Designing a nanobody against a cyclophilin TM1367-like protein

The target is a cyclophilin TM1367-like domain-containing protein from the Asgard group.

Target sequence: MCDTVSKLEVFPVSFTFEGFGEVEGEFYRIKAPHSTEKIWYALPIGGRCKTYENAEIFFLTDIQVKSEHPTFDVEPGDIAYWPMSKAICLFWEKIKPYSEVNIIGKITKNIELLPKVRNLARVVLSKRED

Starting nanobody, with each chain numbered sequentially rather than by an antibody scheme: QVQLVESGGGLVQAGDSLRLSCAASGLTFSRYNMGWFRQAPGREREFVASIASDGFILYGTDSVKGRFAISRDNAKNTMYLQMNSLKPEDTAVYYCAAIRGFFSLDKDDYWGQGTQVTVSS

In silico complex, binder last:
Amino acid sequence: MCDTVSKLEVFPVSFTFEGFGEVEGEFYRIKAPHSTEKIWYALPIGGRCKTYENAEIFFLTDIQVKSEHPTFDVEPGDIAYWPMSKAICLFWEKIKPYSEVNIIGKITKNIELLPKVRNLARVVLSKRED
Amino acid sequence: QVQLVESGGGLVQAGDSLRLSCAASGLTFSRYNMGWFRQAPGREREFVASIASDGFILYGTDSVKGRFAISRDNAKNTMYLQMNSLKPEDTAVYYCAAIRGFFSLDKDDYWGQGTQVTVSS
């Protein structure tokens, strides 16, 4: 008999780059329960991207979450929360960031658009309805 | 040719302050992200702080946050690191770097020769 309702474990999301395109992703509770939950319930979140020619994009948020399973090891397609700058980060190559991040999820569609995003492009992170 | 020259290191006591400078030449300074890294004997090089071409700042771990302040003066092609409330664990060679990215290192990044900071207890 199962009388316990499970919390949401996978949070489907979309990154919309205004006037350009849409990249899909998922957050995974098990990777970072506090980070994923806090971000999910604050969606939608908008900002302006910062990107430098090194396989990453980030945008600042008002979300405050402490380090959670912190790591320097980032894989292609990772989505991370960056506690020190309160940023959400997207990676499309294997890199080693200078500062530890909370890995929160993965990009699932249209990752090839990310290298084409311009610095200061507007982005909205939203819940995705499948 | 690109040169990055650190200065301002030295021997100090715990609780003291130091200000490091990194003078850059041979590059368009205002277009580069700049960073401070440090390496203590027998340890891997560690990120301290960085400041992007647009002024965005990132600090390393909690051990430096709130004690160190990075800045840059594009007119003087110089980056600074103000180090306050120094502790013996801050003892290291401090390197400045001119970096292409902001979040990660690249083989084409430029590095200074380093300046020694020694904090006695």

Every structure and every effect on binding described here comes from computation, not from experiment.

With the starting nanobody as the baseline, what does the replacement F56Y in CDR2 do? The design comes out level in the prediction, so the baseline stands. The binder's phenylalanine rests against the target's K50, F58, L60 and S85, and tyrosine keeps all but S85. CDR3 gains hydrogen bonds to target E56 and K96, while binder F102 loses contact with target W82. The added hydroxyl seems to be tolerated without net benefit.

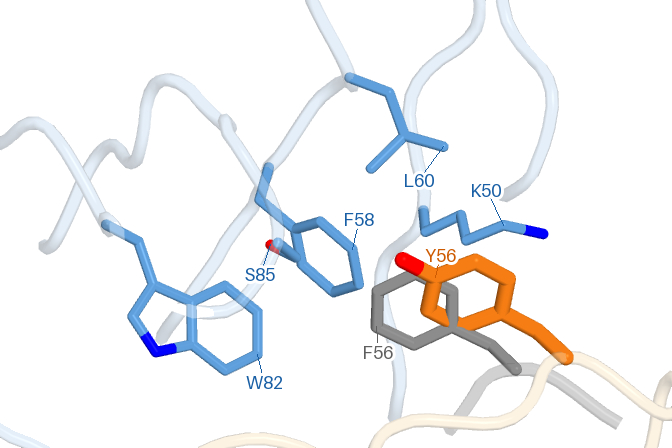
F56Y near target K50, F58, L60, W82 and S85, with the old side chain gray, the new one orange and target residues blue. Only one of the repeated predictions is pictured each time, with dashes for its possible hydrogen bonds; a bond that most other predictions lack is treated as absent in the text.

How does the baseline fare with S53T in CDR2 and R100Y and S104G in CDR3? This design underperforms badly in silico, with no reliable binding mode. Binder S53 and R100 only graze the target, but S104 hydrogen-bonds to target N54 and touches I95. Glycine removes that side chain and loosens the backbone, a plausible cost, though the three replacements cannot be separated.

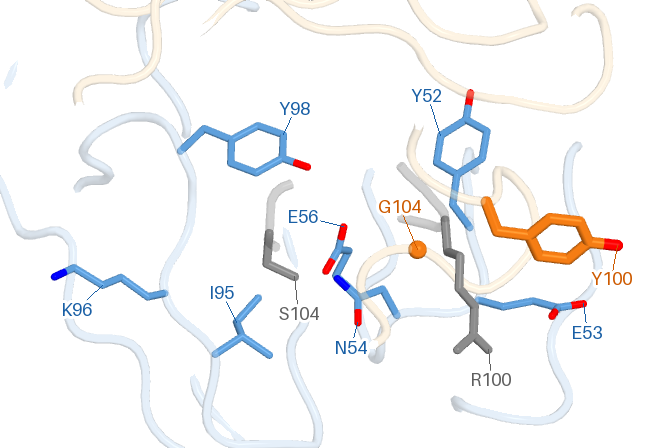
S104G and R100Y, laid onto the earlier pose, near target Y52, E53, N54, E56 and I95.

What about D54E in CDR2 with G101V and S104W in CDR3? The combination falls far behind in the prediction and cannot be placed with confidence. Binder D54 forms a salt bridge with target K50 and a hydrogen bond to Y52, which a longer acid might misalign. Valine and tryptophan also add bulk where small residues sit near target N54. Any of these could contribute.

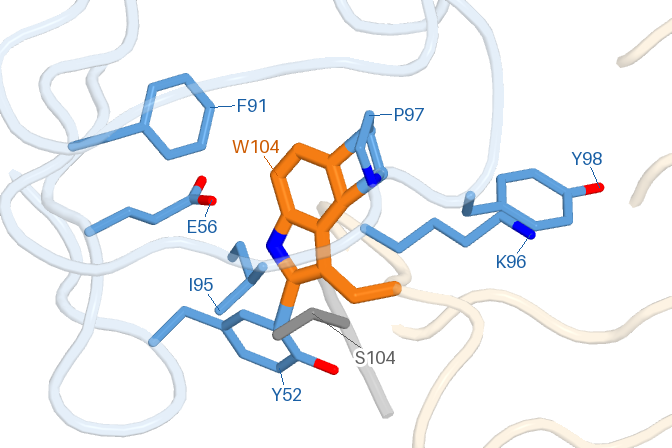
S104W with target E56, F91, I95, K96, P97 and Y98.

Suppose F56L in CDR2 is combined with R100S and F103Y in CDR3? The design comes out far behind in the prediction, without a trustworthy pose. Binder F103 sits among target W82, C89, F91 and P97, a largely nonpolar pocket where a hydroxyl may find no partner. Position 56 loses its ring and position 100 its charge as well, so the cause stays open.

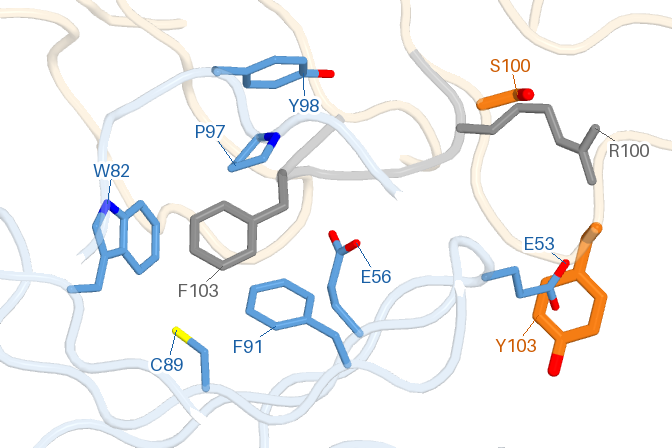
F103Y and R100S, laid onto the earlier pose, near target E53, E56, W82, C89, F91 and P97.

What does F102L do on its own? It outperforms the baseline in silico and is carried forward. The binder's phenylalanine lies against target Y52, F58 and W82, whereas leucine keeps Y52 and makes a backbone hydrogen bond to E56. New hydrogen bonds also join binder R100 to target E53, S104 to target E56 and D54 to target N119, although binder L58 leaves target M84. The smaller side chain may let CDR3 settle closer to the target's polar groups.

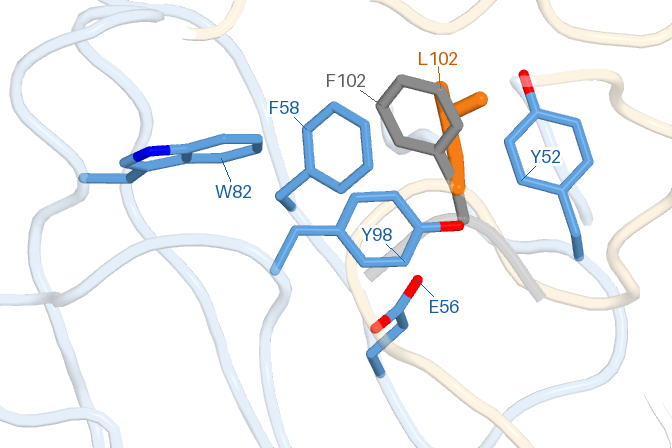
F102L with target Y52, E56, F58, W82 and Y98.

How does S104I compare with this new baseline? It comes out behind in the prediction. The binder's serine hydrogen-bonds to target N54 and E56, and its backbone to N54 and Y98. Isoleucine rests against E56, I95 and P97 but makes none of those bonds, and the backbone link from binder R100 to target E53 also goes. Nonpolar contact appears to be a poor exchange for hydrogen bonding here.

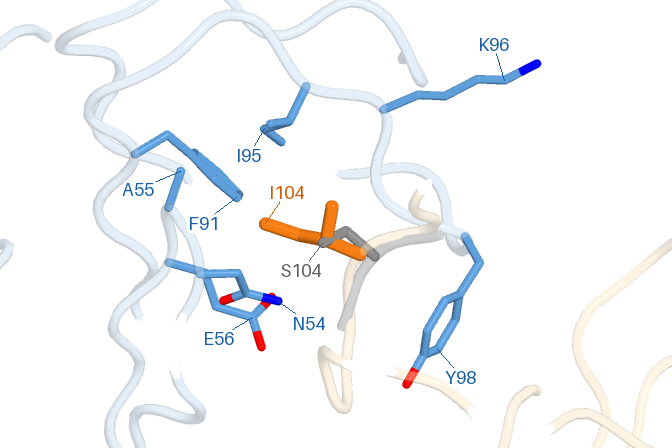
S104I with target N54, E56, F91, I95, K96 and Y98.

And the neighbouring replacement F103P? The design underperforms severely in silico, and no dependable complex emerges. Binder F103 fills the pocket at target W82, C89 and F91 while its backbone hydrogen-bonds to target E56 and Y98. Proline has no amide hydrogen to donate, restricts the backbone and reaches less deeply, so it probably disrupts both roles.

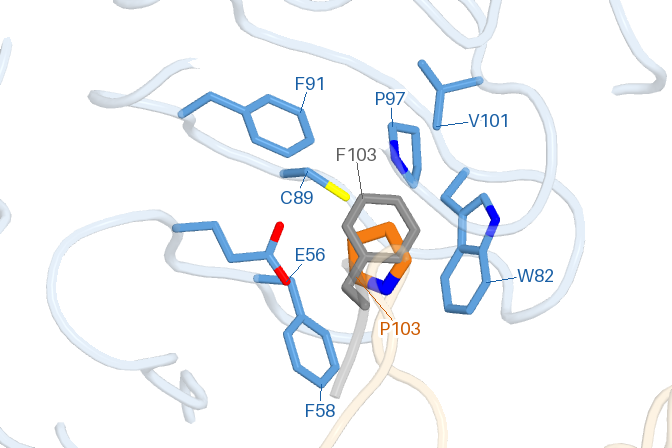
F103P with target E56, F58, W82, C89, F91, P97 and V101.

What happens when R100E reverses a charge in CDR3? The design lands far behind in the prediction, its position on the target uncertain. In this baseline, binder R100 lies along target E53, forming a salt bridge and a backbone hydrogen bond with it. Glutamate would put like charges together, which is the likely penalty.

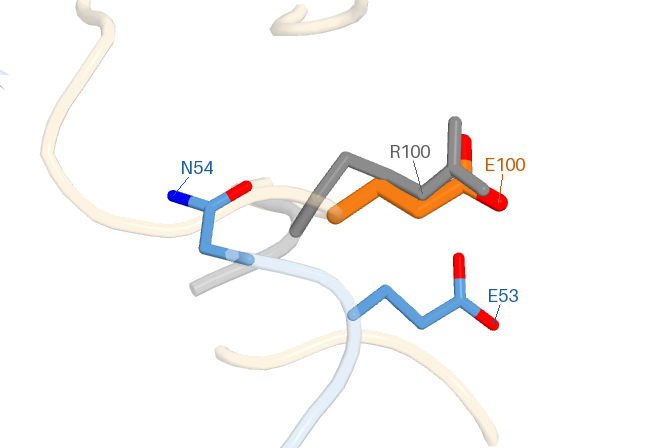
R100E, laid onto the earlier pose, near target E53 and N54.

What is the effect of S50G in CDR2? It underperforms by a wide margin in silico and yields no credible pose. Binder S50 only brushes target Y98, so the contacts do not explain the result. The serine may help support the nanobody's own structure.

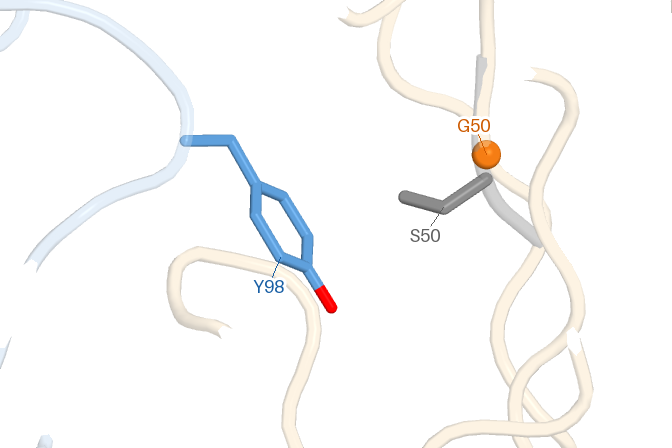
S50G beside target Y98.

How does S104H fare? It comes out about even in the prediction, and serine stays. Histidine touches target N54 and I95 and keeps a hydrogen bond to E56. Serine's other hydrogen bonds go, along with backbone links from binder R100 and L102 and the contact of binder I99 with target Y98. Retaining a polar partner for E56 may be why histidine is tolerated better than isoleucine.

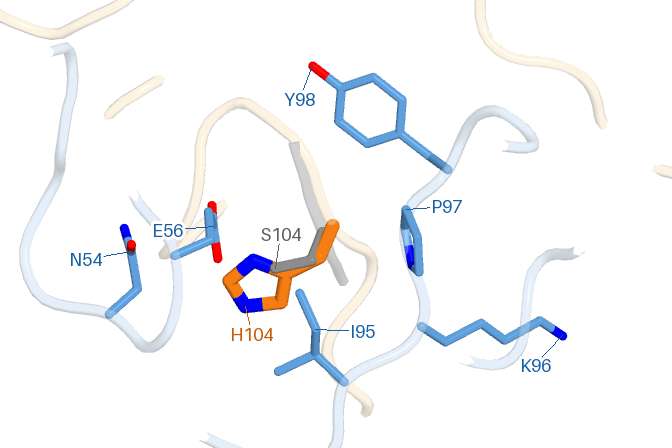
S104H with target N54, E56, I95, K96, P97 and Y98.

What follows from Y59F in CDR2 together with I99L and F103I in CDR3? The design comes out far ahead in the prediction and becomes the baseline. Binder position 59 still skims target M84, and position 99 still rests on target Y98. I103 keeps the backbone bonds to target E56 and Y98 and the contacts with W82, C89 and F91, gaining F58 while giving up P97 and V101.

Elsewhere, the backbones of binder R31 and G101 gain hydrogen bonds to target Y52 and Y98 respectively, and L102 reaches target K50. Binder A52 and D54 lose their hold on target Y52, and D54 its bond to N119. A compact residue at 103 may seat the loop better, but no replacement can be credited alone.

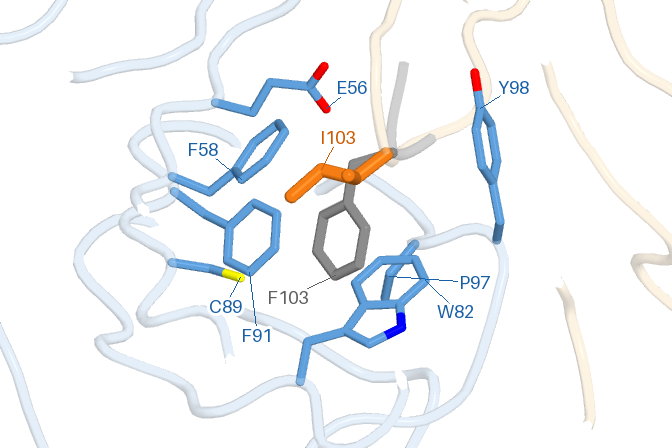
F103I with target E56, F58, W82, C89, F91, P97 and Y98.

What does D106I in CDR3 do to this baseline? It underperforms in silico and is set aside. The binder's aspartate is only just in reach of target N54, and isoleucine only just in reach of A55. Meanwhile, binder S104 loses its hydrogen bonds to target N54. The replacement seems to disturb a neighbour while gaining little contact of its own.

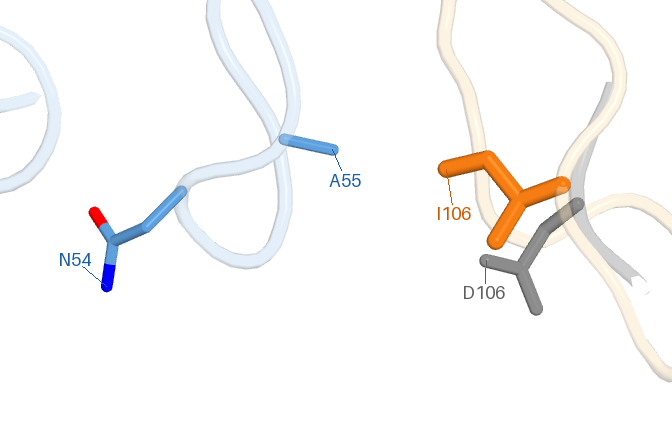
D106I near target N54 and A55.

How do L99F, G101S and L102Q, all in CDR3, fare together? They put the design far behind in the prediction, with no well-defined docking. Binder L99 rests on target Y98, the G101 backbone bonds to that same tyrosine, and L102 lies against target K50, T51, Y52 and F58. A larger ring, a less flexible backbone or a polar amide among aromatic neighbours could each upset this arrangement.

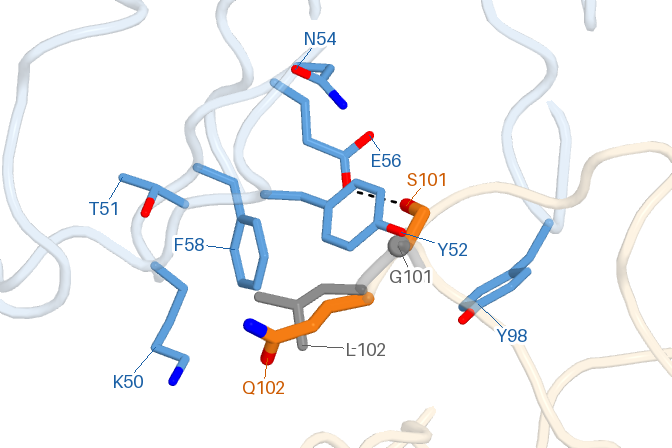
L102Q and G101S with target K50, T51, Y52, N54, E56, F58 and Y98.

What if F59Y, L102F and I103F restore three of the original aromatic residues? The design underperforms the baseline in silico. Binder position 59 remains marginal, and both phenylalanines keep their backbone hydrogen bonds while touching more of the target: F102 adds N119, and F103 adds I57 and Y98. The contacts therefore give no clear reason for the drop. It agrees with the earlier preference for leucine at 102, and shows that wider contact need not mean better predicted binding.

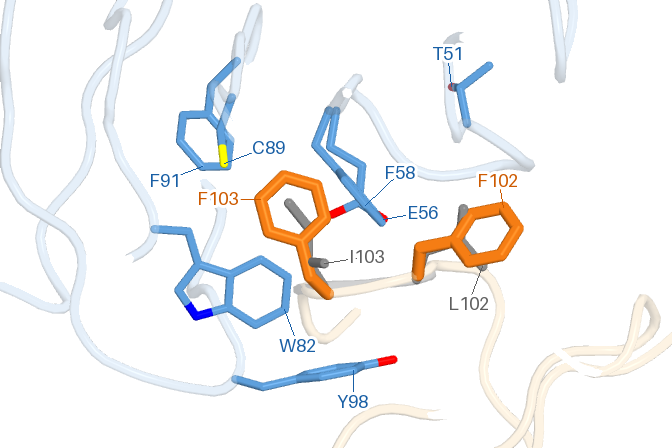
I103F and L102F with target T51, E56, F58, W82, C89, F91 and Y98.

What about L58P in CDR2 with L105F and D106I in CDR3? This design comes out ahead in the prediction and takes over as the baseline. Binder L58 hardly reaches target S85, whereas proline sits against target F58 and W82. F105 keeps leucine's backbone bond to target K96 and its contact with Y98, and now also lies along K96. I106 meets target E53, A55 and E56.

Binder F47, F59 and R100 gain contact with target M84, S85 and E53 respectively. These gains appear to outweigh losing the bond from binder R31 to target Y52 and the links from binder D54 and L102 to target K50. Since D106I alone was unfavourable, either its companions change its fit or they make up for its cost.

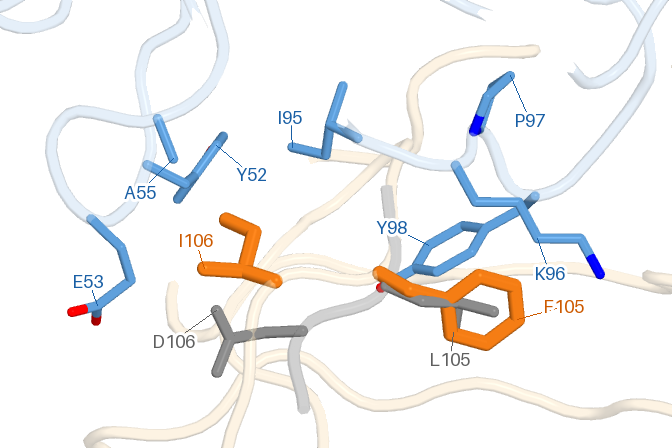
L105F and D106I with target Y52, E53, A55, I95, K96, P97 and Y98.

How does this baseline respond to L99Y, G101R and F105S in CDR3? The design underperforms heavily in silico, leaving its pose unresolved. All three original binder residues engage target Y98, L99 and F105 through their side chains and G101 through its backbone. Adding bulk at 99 and 101 while removing the ring at 105 plausibly spoils the fit around that tyrosine, though their shares are unknown.

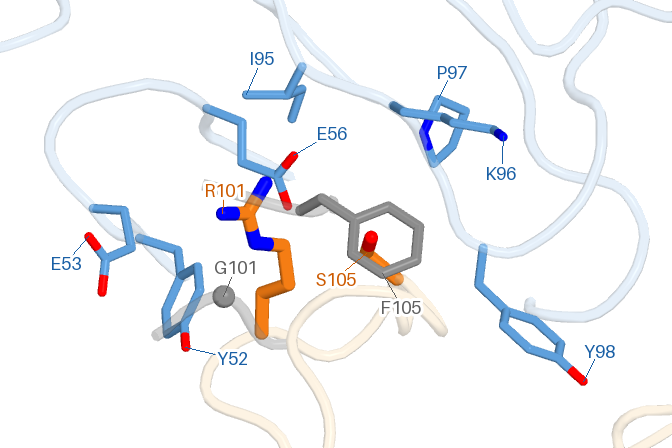
G101R and F105S with target Y52, E53, E56, I95, K96, P97 and Y98.

What results from P58R in CDR2 with L99D and S104G in CDR3? The design comes out well behind in the prediction, a large drop with no convincing complex. Charges replace nonpolar binder residues beside target F58, W82 and Y98, and glycine removes the hydroxyl that bonds to target E56. Each change is a possible cause, and the baseline stands.

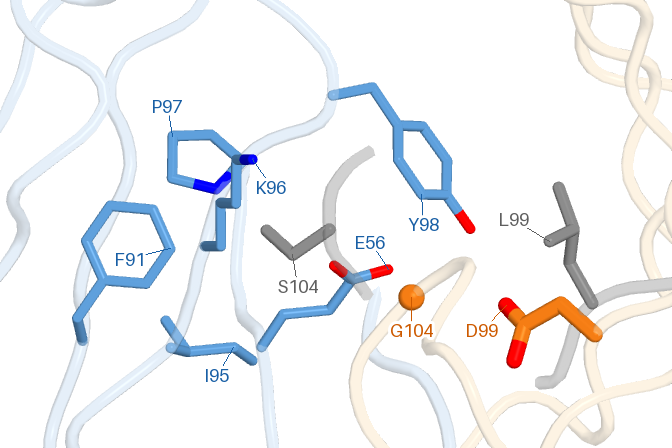
S104G and L99D, laid onto the earlier pose, near target E56, F91, I95, K96, P97 and Y98.

The best design overall carries L58P, Y59F, I99L, F102L, F103I, L105F and D106I. It far outperforms the starting nanobody in silico, and its interface is predicted with confidence.

Final sequence: QVQLVESGGGLVQAGDSLRLSCAASGLTFSRYNMGWFRQAPGREREFVASIASDGFIPFGTDSVKGRFAISRDNAKNTMYLQMNSLKPEDTAVYYCAALRGLISFIKDDYWGQGTQVTVSS

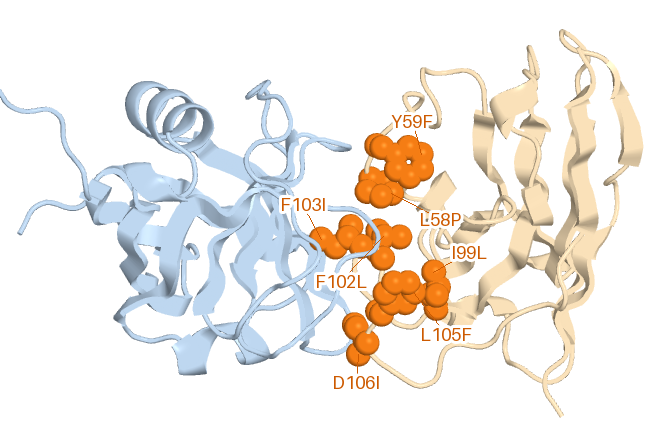
The final complex, with the target pale blue, the binder pale orange and the side chains that differ from the start as orange spheres.

The predictions favor a binder whose CDR3 combines backbone hydrogen bonds to target E56, K96 and Y98 with moderately sized nonpolar side chains. Leucine at binder 102 suits target Y52 and F58, and isoleucine at 103, though tested only in combination, suits the pocket at F58, W82 and C89. Arginine at 100 pairs with target E53, and position 104 does best with a hydrogen-bonding partner for target E56, either serine or histidine.

Around that core, the favored design surrounds target Y98 with binder F37, F47, L99 and F105, and keeps glycine at 101. In CDR2, phenylalanine or tyrosine at 56 covers target K50, F58 and L60, while P58 and F59 extend the contact toward target W82, M84 and S85.

The predictions argue against glutamate at binder 100, proline at 103, isoleucine at 104 and glycine at 50, and against isoleucine at 106 without accompanying changes. Polar or charged residues at 99, 102 and 105, and side chains at 101, appear only in unfavourable combinations, so the case against them is less certain.